# Substitutions in a minibinder against Cys-tRNA(Pro)/Cys-tRNA(Cys) deacylase

The chemical problem at this site is to cover aromatic and methionine side chains without stranding the charged groups and exposed backbone that lie among them. The target is a Cys-tRNA(Pro)/Cys-tRNA(Cys) deacylase from the Terrabacteria group, and the binder is a 66-residue minibinder. All structures and effects on binding are computed estimates, and none is measured.

Target sequence: MAKKKRDRGRSGAAGQKPGAAATPALQVLEQAGVPFTEVEYEHAAHMEHGYALDSAQALGLDPATVFKTLLAEVDGKPVVAVVPANAMLNLKALAKAAGGKKGSMMDPAAAERRTGYVTGGISPLGQKITSPTFIDESARELEYMLVSGGKRTLSVKLAPADLVRVAPQGKFAAVADFSRHF

Starting binder: SRRAAIRVLREMLAQDDSEDEDEEIVLTDESEDEDIIRALTRLNRRFGNRSGNGLFQQIYQNFIFF

Structure prediction before any mutation:
Amino acid sequence: MAKKKRDRGRSGAAGQKPGAAATPALQVLEQAGVPFTEVEYEHAAHMEHGYALDSAQALGLDPATVFKTLLAEVDGKPVVAVVPANAMLNLKALAKAAGGKKGSMMDPAAAERRTGYVTGGISPLGQKITSPTFIDESARELEYMLVSGGKRTLSVKLAPADLVRVAPQGKFAAVADFSRHF
Amino acid sequence: SRRAAIRVLREMLAQDDSEDEDEEIVLTDESEDEDIIRALTRLNRRFGNRSGNGLFQQIYQNFIFF
């Protein structure tokens, strides 16, 4: 009998019990019938390079396939950007993609209040108050990508086309800057 | 790296001539992640749009968000 291990490596197709999903992001994926894999991991006591890069390293994944979810504002209006761990969000490019002029990073407390998640675990899916979501165009080259699953220990692996389809007002745009590594 | 991030933030905090004297943030190599996050938040509110300094933005985006 498969016992008591809470291993969540199952693929989520055709959700069985709506209330069984651990996070709002998982609920969105299950309700939409999107194929995905849950990936659990633990962070070190102290971050070395930041959440996404440390996660990619701990999981042995190409940092270009692990994406961070950033809350920003364009002309005072919230927007979400999803960019690779080995890239930065280009705020000017984001502002242009959103049809505005000036981009800035959202304060962590504001991002937590708006999304209902904690920093380091913000998913582009299942946010309490939604915002237009721009996924970096580099994702189009990938069979699968990894984004937060809605808590710091949980990511989900899914196809970029599925993510853009189910994300709020989702679209691909060239919003990442790959020229810097900290 | 964490150490390099702390060094950059300490320098910026030293230059923050805030009119608010309520709380001083002091970072050391032994600071917890939450102290680093507090420093990033304060500095972003003060200098976020004017920090065309790519180093601060790299630290902020990598240490605040996933």

Each variant is made from, and compared with, the best design so far, called the incumbent. Substitutions are always in the binder.

## F66->L

Predicted engagement of the target by the F66->L variant wanes sharply. Binder F66, the terminal residue, sits among target Y41, Y51, A52, S55, V66, K68 and G120. Leucine keeps the backbone hydrogen bond to target T69 and gains target S148, but no longer reaches Y41, S55, V66 or K68. It is probably too small for this pocket, and phenylalanine stays.

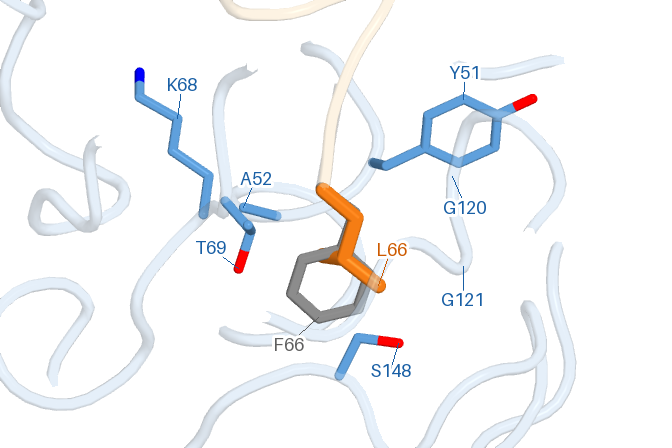
F66->L near target Y51, A52, K68 and T69, with the old side chain gray, the new one orange and target residues blue. In every panel, a dashed line is a polar contact in that particular model; the text goes by what most predictions agree on, which may be fewer bonds.

## F66->W

F66->W in the binder, compared with the incumbent, produces looser predicted binding. Tryptophan occupies the same pocket, extends to target F67, V147 and S148, and hydrogen-bonds to target Y41 and the G120 backbone. Elsewhere, binder E32 loses its hydrogen bond to target H46. The added contacts do not explain the decline, though the larger ring may fit with some strain. Phenylalanine again stays.

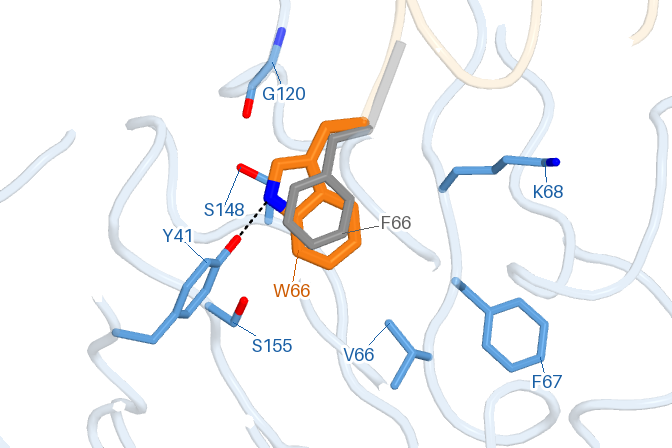
F66->W among target Y41, V66, F67, K68 and G120.

## N62->S

If we introduce N62->S, the model shows much looser binding. Binder N62, in the third helix, hydrogen-bonds to target K68 and pairs backbone to backbone with target Y51. Serine loses both interactions, and binder F66 slips away from target S55 and V66. Serine seems too short to reach the lysine, and a new salt bridge from binder E34 to target R152 does not compensate. The variant is dropped.

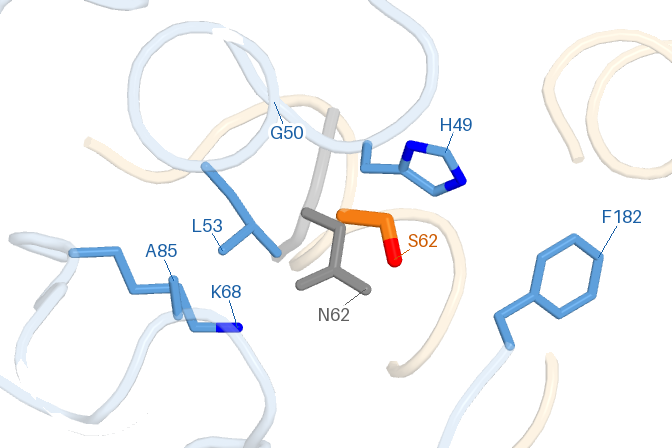
N62->S near target H49, G50, K68 and F182.

## N62->D

Were the binder to take on N62->D, the result would be an improvement in predicted binding. Aspartate preserves the backbone bond to target Y51 and forms salt bridges with target K68 and R180. Binder L55 and Q58 also gain contact with target H181. The likely advantage is that aspartate keeps the reach of asparagine while placing a negative charge between basic side chains. This variant becomes the incumbent.

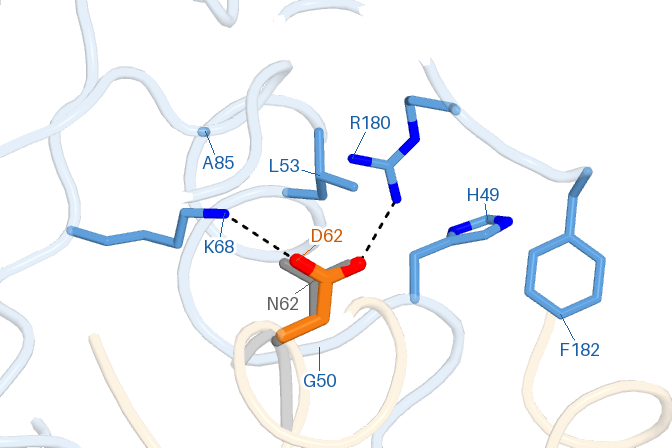
N62->D with target G50, K68, R180 and F182.

## E32->H, R45->Y and F63->N

For E32->H, R45->Y and F63->N together, the model expects binding to fall steeply. In the incumbent, binder E32 hydrogen-bonds to target H46, binder R45 forms a salt bridge with target D107, and binder F63 lies against target M47, H49 and G50. The variant cannot be placed reliably on the target and is discarded. Losing the charge pair or the aromatic cover could matter, but their effects cannot be separated.

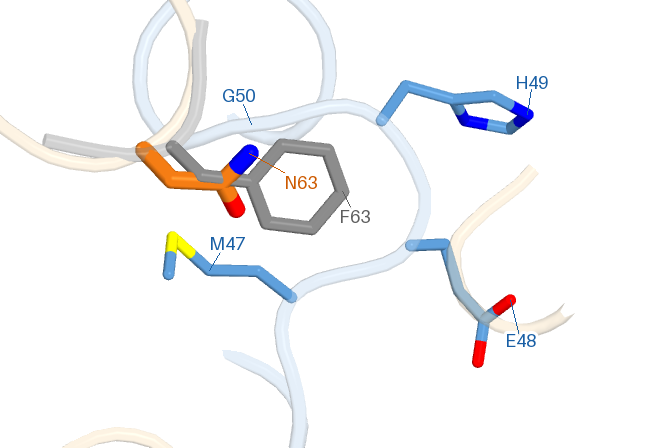
F63->N beside target M47, E48, H49 and G50.

## D62->L

Modelled engagement of the target by the D62->L variant drops drastically, and no dependable bound arrangement emerges. Leucine is close to aspartate in size but cannot pair with target K68 or R180. Together with the serine result, this suggests that the position needs both reach and polarity. Aspartate is retained.

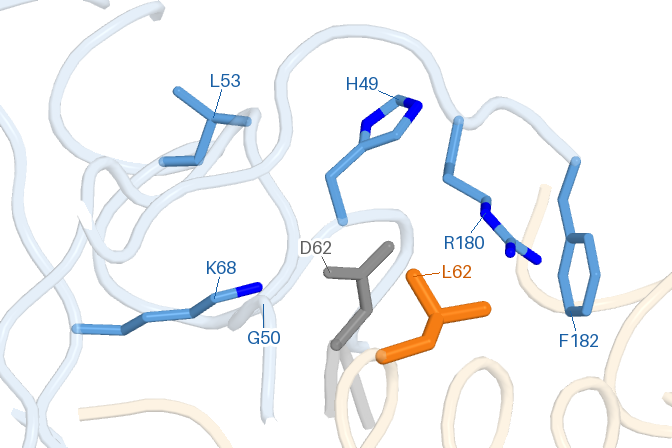
D62->L near target L53, K68, R180 and F182.

## Q61->M, F63->W and F65->L

Q61->M, F63->W and F65->L in the binder, compared with the incumbent, produce far looser predicted binding. Binder Q61 normally rests on target L70, L89 and M105 and hydrogen-bonds to the L89 backbone, while binder F65 covers target L70, L71, M105 and I122. The variant removes the amide, shrinks F65 and enlarges the ring facing target M47. Its placement is too uncertain to show which change is responsible, and none is kept.

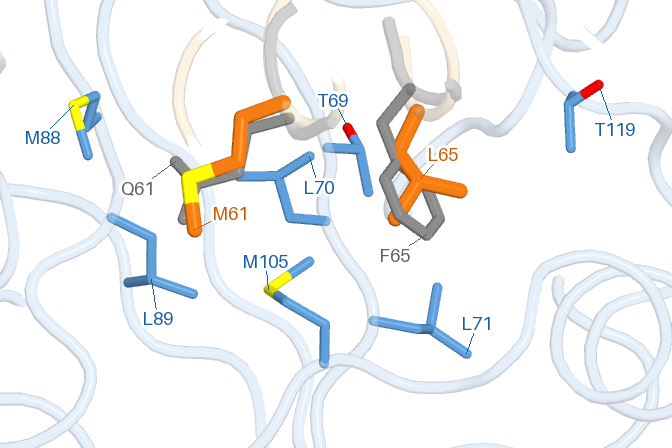
F65->L and Q61->M near target L70, L71, L89 and M105.

## S31->N, Q58->E and D62->Y

If we introduce S31->N, Q58->E and D62->Y, we see much looser binding in the model, and the binder shifts on the target. Binder residue 31 only grazes target H46 in either form. Binder E58 lacks the glutamine's hydrogen bond to the target H181 backbone. Binder Y62 leans on target F182, giving up the salt bridges and the Y51 backbone bond. That loss fits the earlier results at position 62, although this variant does not isolate it. The incumbent stands.

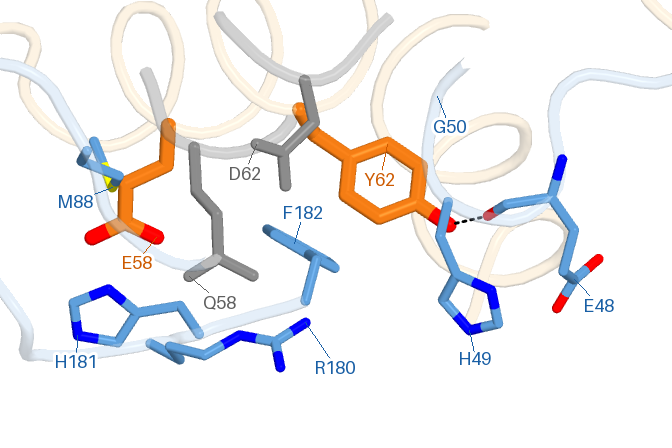
Q58->E and D62->Y near target M88, R180, H181 and F182.

## E32->I

Were the binder to take on E32->I, the result would be a loss of predicted binding. This loop glutamate hydrogen-bonds to target H46, whereas isoleucine finds no lasting partner. A nonpolar, branched side chain may suit this acidic loop poorly, so the missing bond need not be the cause. Glutamate stays.

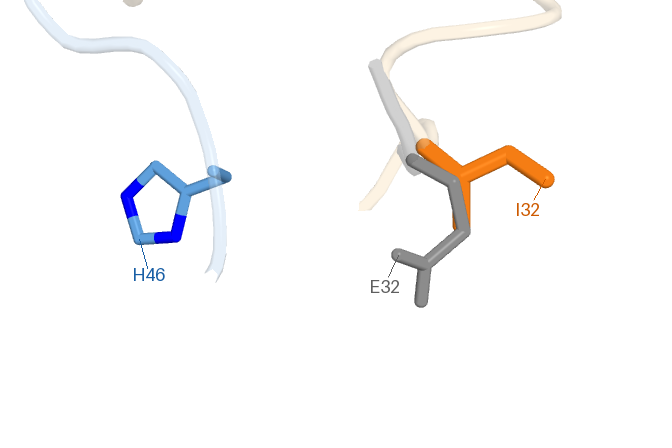
E32->I beside target H46.

## D29->E

For D29->E, the model expects binding to hold. Binder D29, in the same loop, has no stable target contact, and glutamate merely brushes target H46. The bond from binder E32 to H46 disappears without evident cost, suggesting that it is dispensable. The incumbent is unchanged.

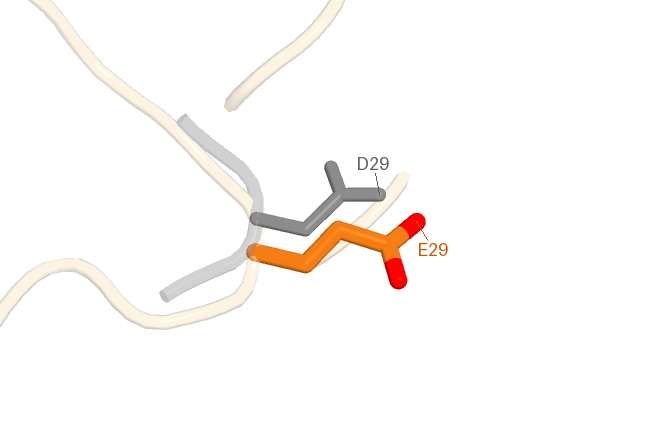
D29->E, with no target residue close enough to be drawn.

## D33->E, N44->T and I64->V

Predicted engagement of the target by the D33->E, N44->T and I64->V variant weakens greatly. Binder E33 keeps the hydrogen bond to the target M47 backbone but no longer lies against H46, and binder R2 loses its own bond to M47. Binder T44 gives up a faint contact with target M105. Binder V64 still meets target P108 and adds a backbone bond to G120. The longer acid may disturb the fit around M47, but the cause is unresolved. All are discarded.

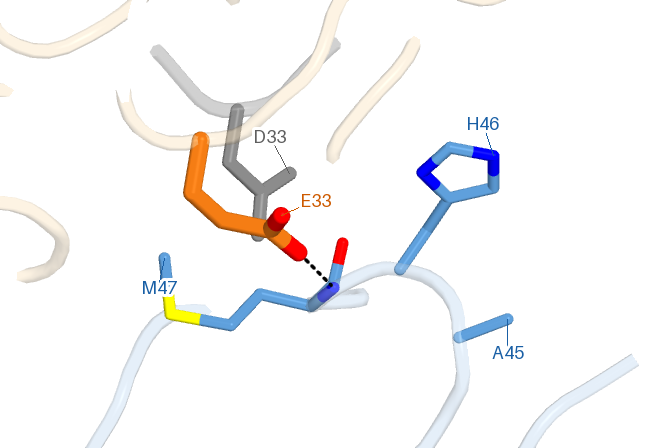
D33->E beside target A45, H46 and M47.

## L55->E

L55->E in the binder, compared with the incumbent, produces tighter predicted binding. Both side chains rest against target H181 and F182 from the third helix, so the contacts do not explain the gain. An acid may be more comfortable than leucine at this edge, close to target R180. The variant becomes the incumbent.

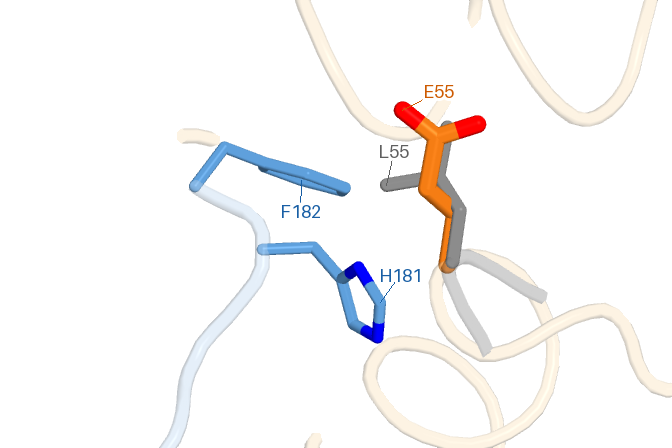
L55->E against target H181 and F182.

## D29->E, I37->Q and N44->F

If we introduce D29->E, I37->Q and N44->F, we see tighter modelled binding. In the binder's second helix, Q37 hydrogen-bonds to target Y51, which isoleucine hardly reached. Binder F44 spreads over target M105, M106 and D107, where asparagine only skimmed M105. Binder E29 stays clear of the target and was neutral alone earlier. The gain therefore probably comes from position 37, position 44 or both. All three substitutions are carried forward.

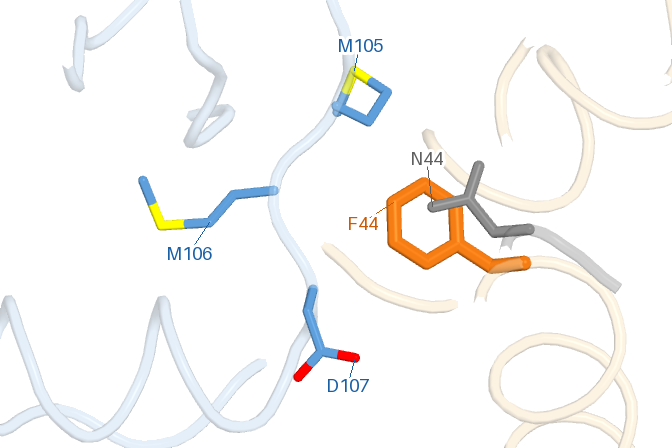
N44->F over target M105, M106 and D107.

## F44->L

Were the binder to take on F44->L, the result would be essentially no change in predicted binding. Leucine makes only light contact with target M105, M106 and D107, so the ring's fuller coverage appears unnecessary. This does not establish that binder Q37 caused the previous gain, since either nonpolar residue might outperform asparagine. The incumbent keeps F44.

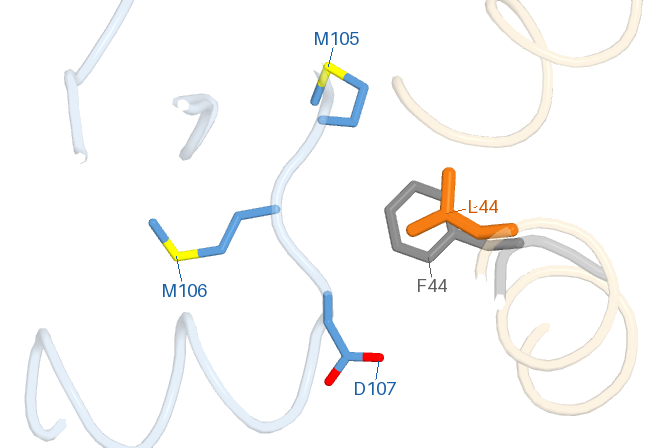
F44->L beside target M105, M106 and D107.

## E55->D, Q58->M and Y60->F

For E55->D, Q58->M and Y60->F together, the model expects binding to stay about level. Binder D55 keeps target F182 but loses H181. Binder M58 lies along target M88 and R180 to F182 without the glutamine's hydrogen bonds. Binder F60 still covers target M105 and P108 but cannot bond to the M106 backbone. These polar links appear expendable, unless new packing elsewhere offsets their loss. The incumbent stands.

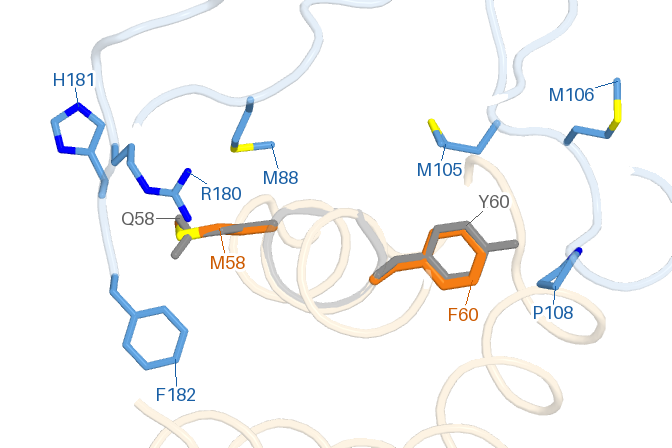
Q58->M and Y60->F near target M88, M105, M106, P108 and R180 to F182.

## The final design

The best design carries D29->E, I37->Q, N44->F, L55->E and N62->D. Its modelled interface is confident, and it is predicted to bind far better than the starting design.

Final binder: SRRAAIRVLREMLAQDDSEDEDEEIVLTEESEDEDIQRALTRLFRRFGNRSGNGEFQQIYQDFIFF

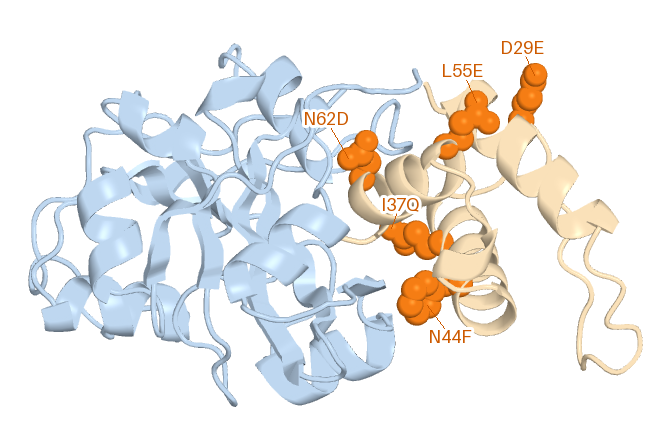
The final complex, with the target pale blue, the binder pale orange and side chains that differ from the start as orange spheres.

## What this target wants

The predictions favor an interface built on the binder's third helix and tail. The clearest preferences are aspartate at binder position 62, paired with target K68 and R180, and phenylalanine at 66, in the pocket by target Y51 and A52. They also favor glutamate over leucine at binder 55. In the second helix, they support Q37 toward target Y51 combined with phenylalanine or leucine at 44 near target M105.

Binder D33, R45, Q61, F63, I64 and F65 are sensible to keep, although they were changed only in groups. Binder position 29 tolerates either acid, and D55, M58 and F60 are tolerated together. The predictions argue against short or bulky uncharged replacements at 62, leucine or tryptophan at 66, and isoleucine at 32. Added contacts alone are a poor guide to predicted binding on this surface.